# Designing an antibody against an LprI-like protein

The target is a lysozyme inhibitor LprI-like N-terminal domain-containing protein from Enterobacterales, possibly just one domain of it. Its site is a helical surface, and the binder is an antibody Fv.

Target sequence: MKKILIICLFSFAVSAREECNTITSSDQAHLCSFQKKDEISARLNKEYHLYINEIKKSYSSDVKLGNKLLDKVHLAQSEWMAYMNASCDIYAFQIEENSKSHTLAINHCVSEMSEKRIKEIAKMIENI

Starting design: VH: EVQLVESGGGLVQPGGSLRLSCAASGFTFSIYGMNWVRQAPGKGLEWVGQISTKRNSYTTHYAESVKGRFTISRDDSKNSLYLQMNSLKTEDTAVYYCARLLPWPSGIDDYWGQGTTVTVSS VL: DIVMTQTPLSLSVTPGQPASISCKSSQSLLNFFPQNQLNWVLQKPGQSPQRLIYEASYRDSGVPDRFSGSGSGTDFTLKISRVEAEDVGVYYCMQSVNLFTFGQGTKLEIK

The two are predicted to dock like this:
């Protein structure tokens, strides 16, 4: 029953995905690039916070060591975000900055790098 | 454990100066930004200002109510945060808290000190 | 400047009953990623502030699951499913998308 209610929320997401399942215009492609980027970025954010929480649980008996690890994890994520931004500027370098094509390229780059980061964090969670 | 301990509060006359300190322990101080937040008697919380990390060139930002009068600094070798308060006014009377900021892009306060009381009165 | 408006400013609740606090911002609190830069902070009587909820909906460590945060963009809600005596204090929402701004606070009392 509760999963069916989540499915109802996914009905709104499915409706948005159906809008993006068949892309027939450049305006639709531009909009859908934002939806994909937002979706993947939200998944990355959830995975990162899951990792933080799993560390806190695993190190509940040694809080000092847990905090040392959390310091490294907080720093690594901040550095990864900076790296992603710089990398996507490189990826979109030759596209006019005020164009829809530039924004689409940035969103694509952010989506691709975020997908890879989700997988990296998931492996880090497994290795706790 | 993460600890933040403020000190240096006291009674001062209007127009006076006071320097607050915040001693940090239990984490790598140098990689976190820091906030000052205050609470006047019987009032809500008010953000005072922030300082970033060495990586971000120790950039500071201040609330308009204190800009030009307060200066935030830090000494990473001493795990310490400071608030220099000049030209104090009676409306600066408050408990002053330091708080740890998560690194960018979060930039959210996650741990708070116990506070130190500043009273500006004739 | 981002204005944060809390309602109600005061709330008196019978133990075991639910409570709900609203926080509205004058501008969207979503960043590029998008993350809602909205926190809920509790100040119990005689204590310093402590974080309860971050990014609108994530509970901090040690916060009971009777606390939940929801909302996005400009409209946010903190709910306590069953108020207990230890929940007394002042609840603040805070934005961190552009510098920092607190709401006025909501004082929760036991009836």
């Amino acid at each position: 029953m509760k999963k069916i209610l989540i499915i109802c929320l996914f009905s709104f997401a499915v409706s948005a995905r159906e809008e993006c399942n068949t892309i027939t215009s450049s305006d639709q492609a531009h909009l859908c690039s934002f939806q994909k980027k937002d979706e993947i970025s939200a998944r990355l954010n959830k995975e990162y916070h899951l990792y933080i929480n799993e560390i806190k649980k695993s190190y509940s008996s040694d809080v000092k060591l847990g905090n040392k690890l959390l310091d490294k994890v907080h720093l690594a994520q901040s550095e990864w975000m900076a790296y992603m931004n710089a990398s996507c500027d490189i990826y979109a370098f030759q596209i006019e900055e005020n164009s829809k094509s530039h924004t689409l390229a940035i969103n694509h780059c952010v989506s691709e790098m975020s997908e890879k980061r989700i997988k990296e964090i998931a492996k880090m969670i497994e290795n706790i | 454990e993460v600890q933040l301990v403020e000190s240096g509060g006291g009674l001062v006359q209007p127009g006076g100066s006071l320097r607050l300190s915040c001693a940090a322990s239990g984490f790598t101080f140098s990689i976190y930004g820091m906030n000052w937040v205050r609470q006047a008697p019987g009032k809500g919380l008010e953000w005072v200002g922030q300082i970033s990390t060495k990586r971000n060139s120790y950039t500071t930002h201040y609330a308009e109510s204190v800009k030009g009068r307060f200066t935030i600094s830090r000494d990473d070798s001493k795990n310490s945060l400071y608030l220099q308060m000049n030209s104090l006014k009676t409306e600066d009377t408050a408990v002053y808290y330091c708080a740890r900021l998560l690194p960018w892009p979060s930039g959210i306060d996650d741990y708070w000190g116990q506070g130190t009381t500043v009273t500006v009165s004739s | 400047d981002i204005v944060m408006t809390q309602t109600p400013l005061s709330l008196s609740v019978t133990p075991g009953q639910p409570a709900s606090i609203s926080c509205k911002s004058s501008q969207s609190l979503l960043n590029f990623f998008p993350q809602n830069q909205l926190n809920w902070v509790l100040q119990k009587p005689g204590q310093s502030p402590q974080r309860l909820i971050y990014e609108a909906s994530y509970r901090d460590s040690g916060v009971p699951d009777r606390f939940s945060g929801s909302g996005s963009g400009t409209d946010f809600t903190l709910k306590i499913s069953r108020v207990e005596a230890e929940d007394v204090g002042v609840y603040y929402c805070m934005q961190s998308v552009n510098l920092f701004t607190f709401g006025q606070g909501t004082k929760l009392e036991i009836k």

All structures and binding outcomes here come from computation, and none has been measured. H: and L: mark the binder's heavy and light chains, while unprefixed residues belong to the target. Numbering runs sequentially along each chain and follows no antibody scheme.

At the start, the heavy chain meets Asp71, His74, Leu75, Ser78, Glu79 and Met81. The light chain lies along the stretch from Lys37 to His49 and also reaches Met81, Met84 and Val110. Each candidate is built from and compared with the parent sequence, the best design so far.

## The CDR-H1 and CDR-L1 loops

What happens on changing H:Tyr32 to Arg in CDR-H1?

Prediction: The edit is neutral, so the parent sequence stays. Tyrosine hydrogen-bonds to Asp71 and His74; arginine bonds to both and adds a salt bridge with Asp71. The pose shifts, bringing H:Arg100 to Asp71 as well, while H:Thr28 loses its hold there. Gains and losses may cancel.

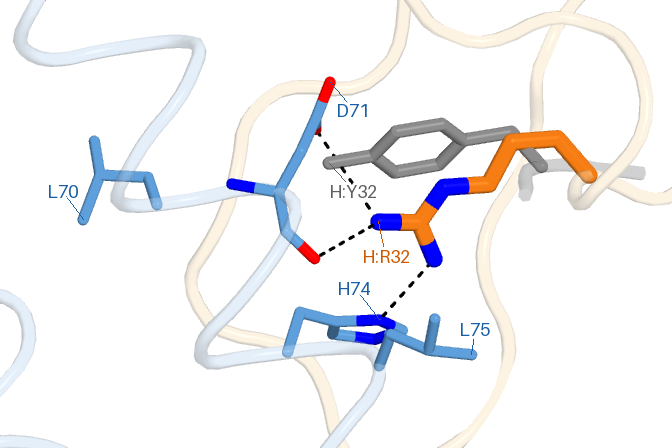
H:Tyr32 to Arg, with the old side chain gray, the new one orange, and target residues including Asp71 and His74 blue. These views use one predicted model apiece and draw its polar contacts as dashes; a bond that most other predictions lack is treated as absent in the text.

How does L:Phe33 to Leu, in CDR-L1, fare?

Prediction: Modelled binding is about the same, and phenylalanine stays. Leucine keeps the backbone hydrogen bond to Ser41 and the packing against Met81, but no longer reaches Met84. A smaller hydrophobic side chain seems adequate.

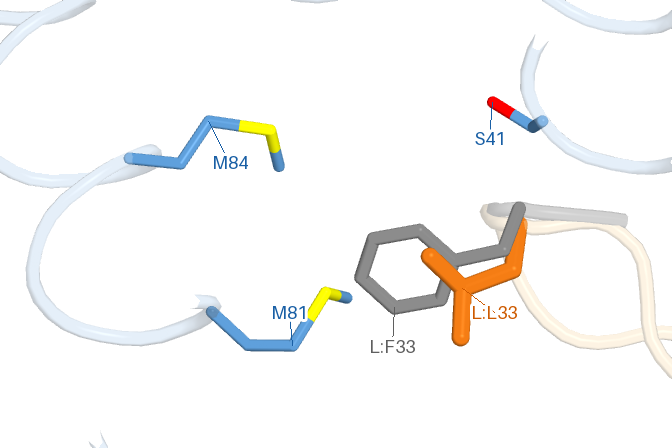
L:Phe33 to Leu beside Ser41, Met81 and Met84.

What about L:Phe33 to Pro?

Prediction: This too is neutral and is not kept. Proline still touches Met81, but it has no backbone NH, and the Ser41 bond disappears. Its neighbours may compensate, as L:Phe32 now meets Met84 and L:Pro34 meets Ser41 and Ala42.

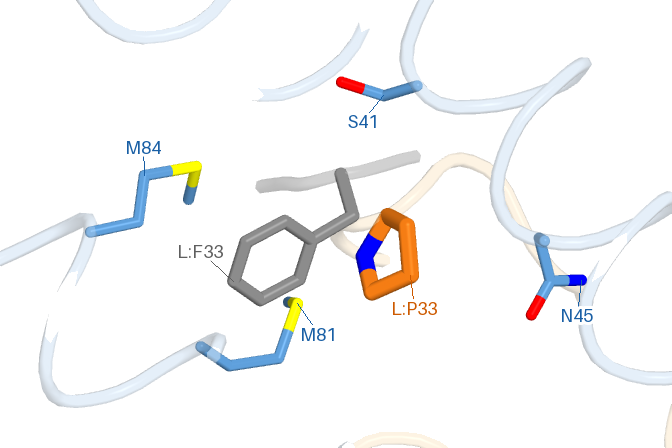
L:Phe33 to Pro with Ser41, Asn45, Met81 and Met84.

What follows from changing the adjacent L:Pro34 to Gly?

Prediction: Binding is expected to be far weaker, and the candidate is dropped. Proline rests against Asp38, whereas the glycine variant cannot be placed reliably on the target. Glycine may make the loop too flexible, though there are no contacts to confirm this.

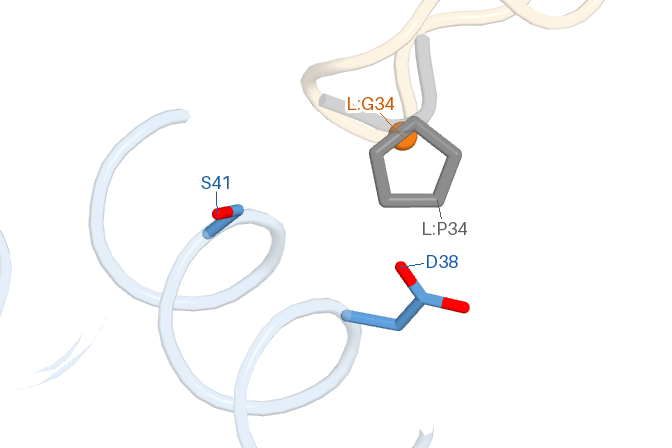
L:Pro34 to Gly near Asp38 and Ser41, with the variant overlaid on the parent's pose.

What does H:Ile31 to Thr do in CDR-H1?

Prediction: The edit is strongly deleterious, so isoleucine remains. It lies against Asp71 and Leu75, while threonine yields no dependable pose. A shorter, more polar side chain is plausibly a poor partner for Leu75.

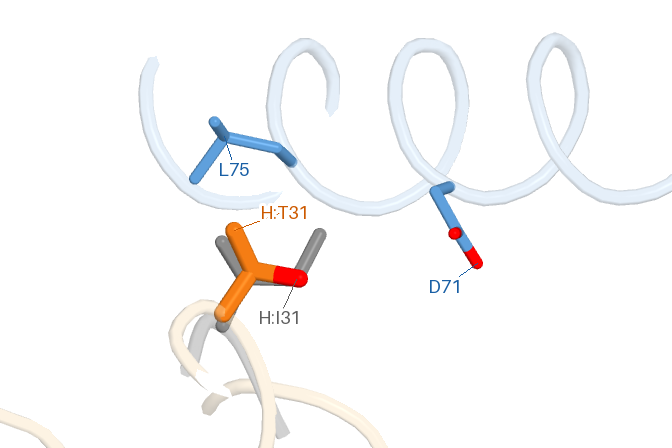
H:Ile31 to Thr beside Asp71 and Leu75.

What if H:Ile31 to Leu is paired with L:Phe32 to Met in CDR-L1?

Prediction: This candidate is expected to be a much weaker binder and is discarded. In the parent, H:Ile31 covers Asp71 and Leu75, and L:Phe32 leans on Lys37 and Val110. The new pose is too uncertain to interpret. Both replacements are hydrophobic, so shape may matter, but neither can be blamed alone.

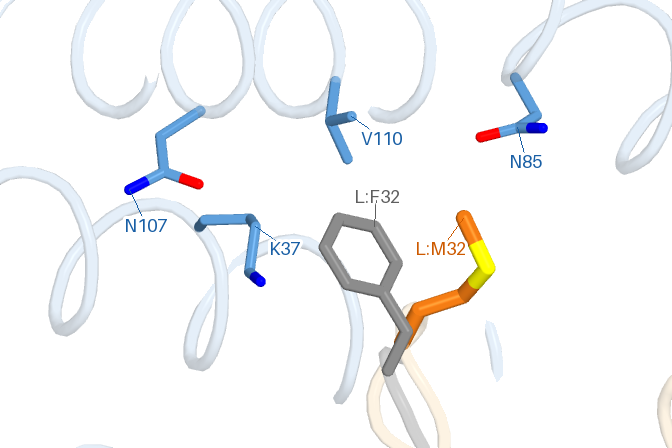
L:Phe32 to Met among Lys37, Asn85, Asn107 and Val110.

## The light chain at Asn45 and His49

How does CDR-L1 respond to L:Gln35 to Tyr?

Prediction: Computed binding is essentially unchanged, and glutamine stays. Its hydrogen bond to Asn45 gives way to one from tyrosine to the Ser41 backbone, with the ring touching both residues. This looks like an even trade.

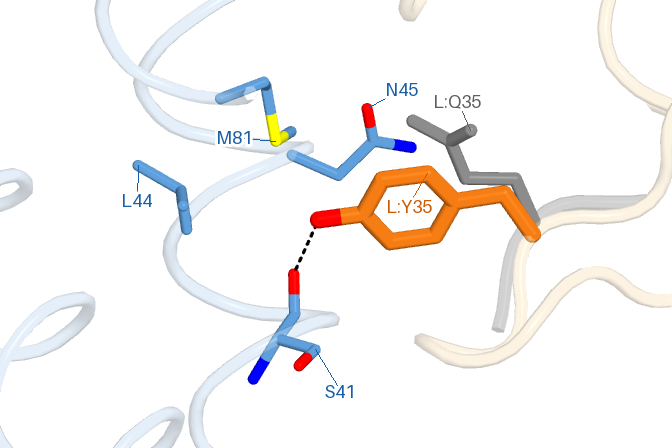
L:Gln35 to Tyr with Ser41, Leu44, Asn45 and Met81.

What comes of L:Tyr54 to Pro, in the framework next to CDR-L2?

Prediction: The edit is beneficial, and this candidate becomes the parent sequence. Tyrosine sits against His49, while proline makes no lasting target contact. Elsewhere, H:Tyr32 gains packing against His74. The contacts do not readily explain the improvement, which may be indirect.

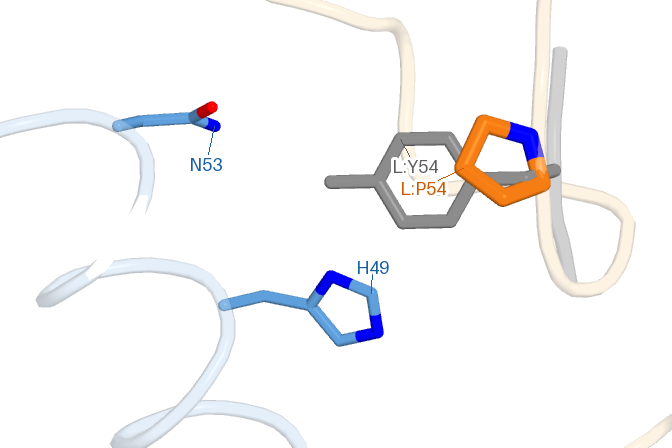
L:Tyr54 to Pro near His49 and Asn53.

## Contacts at Val110, Asp71 and His49

What is the effect of H:Pro105 to Met in CDR-H3, together with L:Phe32 to Glu?

Prediction: Modelled binding is weaker, and neither edit is kept. Methionine touches Met81 as proline does. Glutamate retains the backbone bond to Lys37 but loses the ring's packing against Lys37 and Val110, without forming a salt bridge. H:Tyr32 also loses its His74 bond. Lost packing is a plausible cause, though the two edits cannot be separated.

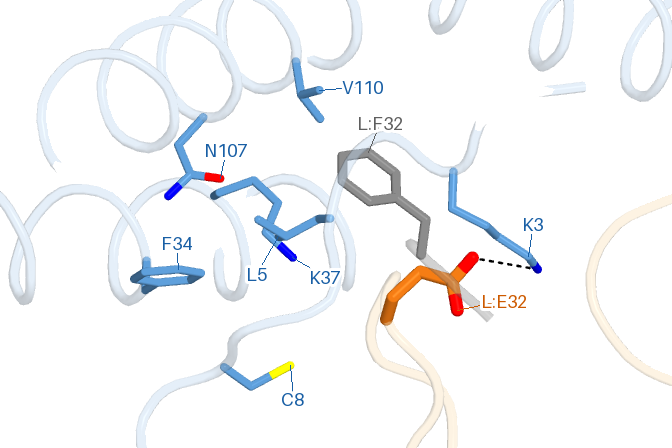
L:Phe32 to Glu with target residues including Lys37, Asn107 and Val110.

What happens with H:Tyr32 to Phe?

Prediction: The edit is deleterious, so tyrosine stays. The ring still lies against Asp71 and His74, but without the hydroxyl it hydrogen-bonds to neither. Since arginine is tolerated, this position appears to need a hydrogen-bonding group more than a ring.

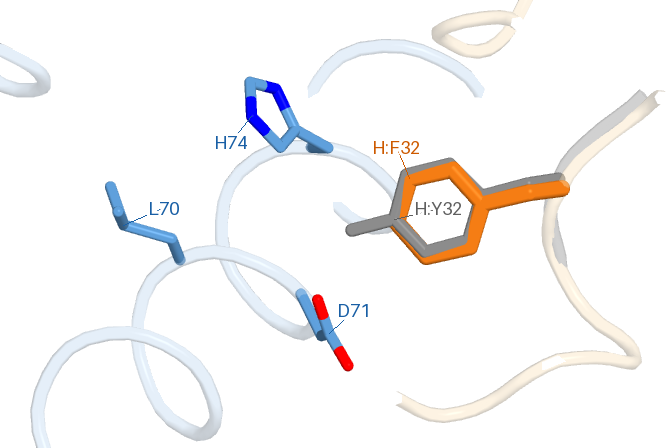
H:Tyr32 to Phe beside Leu70, Asp71 and His74.

And L:Tyr58 to Arg, in CDR-L2?

Prediction: The effect is neutral, leaving the parent sequence in place. Tyrosine touches Lys46 and His49; arginine keeps only His49 but adds a hydrogen bond to it. Small losses nearby, including L:Glu55's packing against His49, may offset that bond.

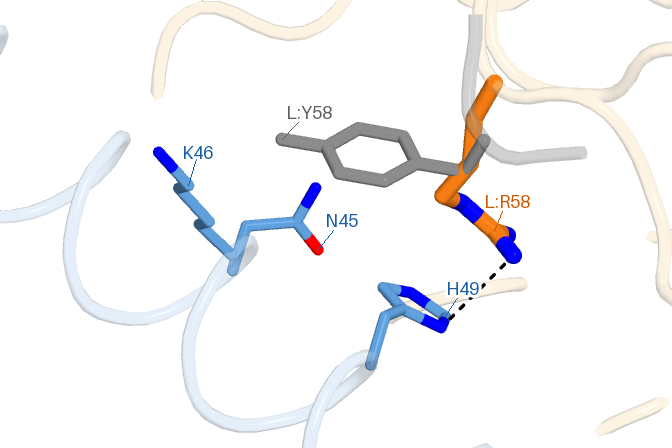
L:Tyr58 to Arg with Asn45, Lys46 and His49.

## CDR-H3 and the light-chain loops

What does H:Pro103 to Ser do within CDR-H3?

Prediction: The candidate is expected to bind far more tightly and becomes the parent sequence. Proline touches His74 and Ser78, whereas serine has no persistent target partner. However, H:Ile108 now settles against Ile52 and Leu70, and H:Trp104 hydrogen-bonds to Asn45. Removing proline's constraint may let the loop reach this hydrophobic patch. That apparently outweighs the loss of H:Leu102's packing and H:Tyr32's bond at His74, and of L:Phe33's bond to Ser41.

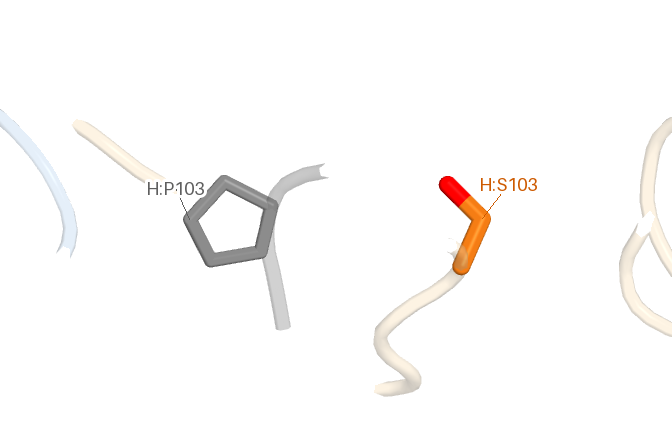
H:Pro103 to Ser, with the earlier binder overlaid on the candidate's pose and no target residue near enough to draw.

How does H:Gly107 to Met in CDR-H3 fare alongside L:Phe32 to Val?

Prediction: The pair is deleterious and is set aside. Glycine only grazes the target, and methionine gains packing against His49. Valine keeps the backbone bond to Lys37 but, like glutamate, loses the packing against Lys37 and Val110. The repetition suggests that the ring matters, although methionine could also disturb CDR-H3.

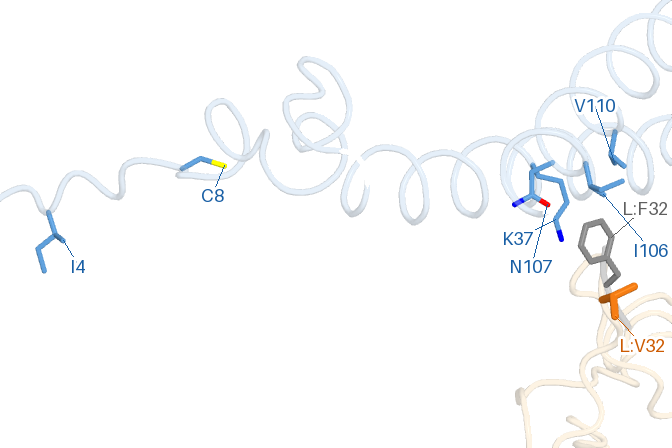
L:Phe32 to Val with target residues including Lys37, Ile106 and Val110.

What about L:Pro34 to Ala, combined with L:Val97 to Lys in CDR-L3?

Prediction: Computed binding is stronger, and both edits enter the parent sequence. Alanine rests against Asp38 just as proline does, and neither residue at L:97 holds a steady target contact. The contacts do not explain the gain or show which edit supplies it. Given the glycine result, L:34 may need at least a small side chain.

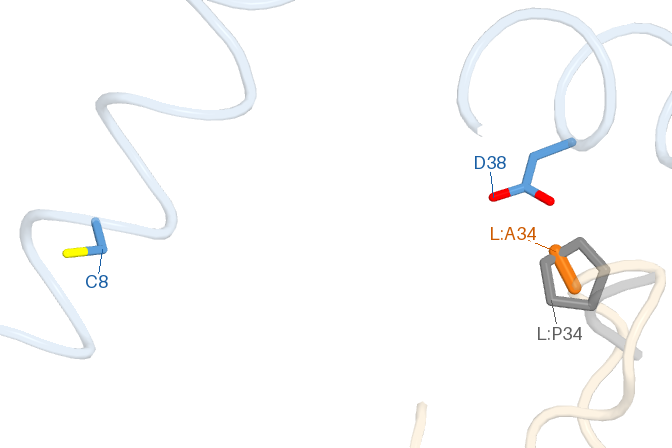
L:Pro34 to Ala near Cys8 and Asp38.

What results from H:Ile108 to Asp in CDR-H3, together with L:Tyr58 to Arg?

Prediction: This is expected to be a weaker binder and is not kept. Aspartate forms a salt bridge with Lys56 but gives up isoleucine's packing against Ile52, Leu70 and His74. Arginine again adds a hydrogen bond to His49. Because that edit alone is neutral in an earlier parent, aspartate is the likelier cause: the charge pair probably cannot repay the lost hydrophobic contact.

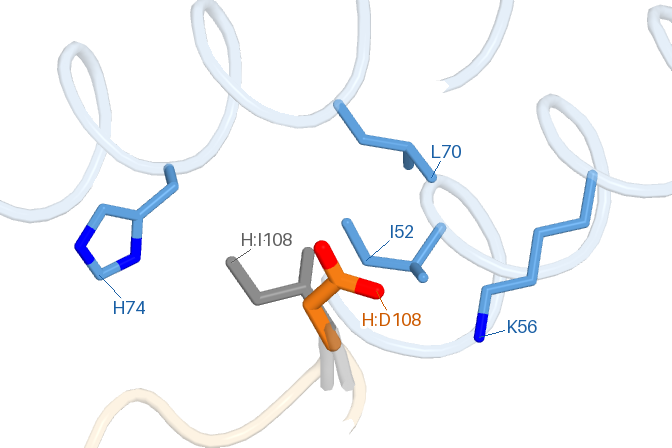
H:Ile108 to Asp among Ile52, Lys56, Leu70 and His74.

How does L:Gln35 to Glu turn out?

Prediction: The candidate is expected to bind more weakly, so glutamine stays. Both residues touch and hydrogen-bond to Asn45, leaving the difference unexplained by contacts. As uncharged tyrosine is tolerated, the cost may lie in partly burying a negative charge.

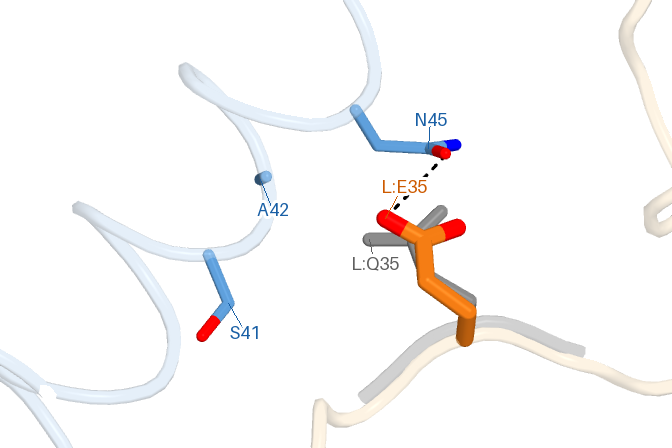
L:Gln35 to Glu beside Ser41, Ala42 and Asn45.

## The whole interface

The best design carries H:Pro103 to Ser, L:Pro34 to Ala, L:Tyr54 to Pro and L:Val97 to Lys. It is predicted to bind far more tightly than the start, and its interface is modelled with confidence.

Final design: VH: EVQLVESGGGLVQPGGSLRLSCAASGFTFSIYGMNWVRQAPGKGLEWVGQISTKRNSYTTHYAESVKGRFTISRDDSKNSLYLQMNSLKTEDTAVYYCARLLSWPSGIDDYWGQGTTVTVSS VL: DIVMTQTPLSLSVTPGQPASISCKSSQSLLNFFAQNQLNWVLQKPGQSPQRLIPEASYRDSGVPDRFSGSGSGTDFTLKISRVEAEDVGVYYCMQSKNLFTFGQGTKLEIK

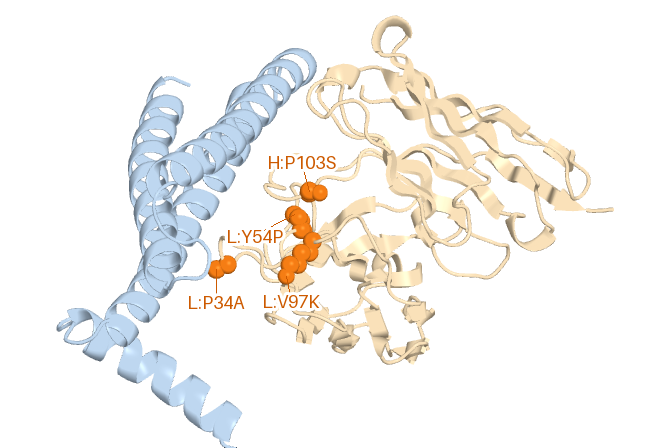
The final complex, with the target pale blue, the binder pale orange and side chains that differ from the start as orange spheres.

On the heavy chain, the predictions favor a CDR-H3 that lays hydrophobic side chains across the helices: H:Ile108 on Ile52, Leu70 and His74, H:Pro105 on Tyr48 and Met81, and H:Trp104 on Met81 with a hydrogen bond to Asn45. Serine at H:103 appears to permit this arrangement. Around it, H:Thr28 and H:Tyr32 supply hydrogen bonds to Asp71, H:Ile31 covers Leu75, and salt bridges join H:Arg55 to Glu79 and H:Asp109 to Lys56.

On the light chain, they favor a nonpolar residue at L:33, alanine or proline at L:34, an uncharged hydrogen-bonding residue at L:35, and probably an aromatic ring at L:32 against Lys37 and Val110. L:Glu55 and either tyrosine or arginine at L:58 engage His49.

The predictions argue against threonine at H:31, a side chain unable to hydrogen-bond at H:32, glycine at L:34, and negative charge at L:35 or, most likely, H:108.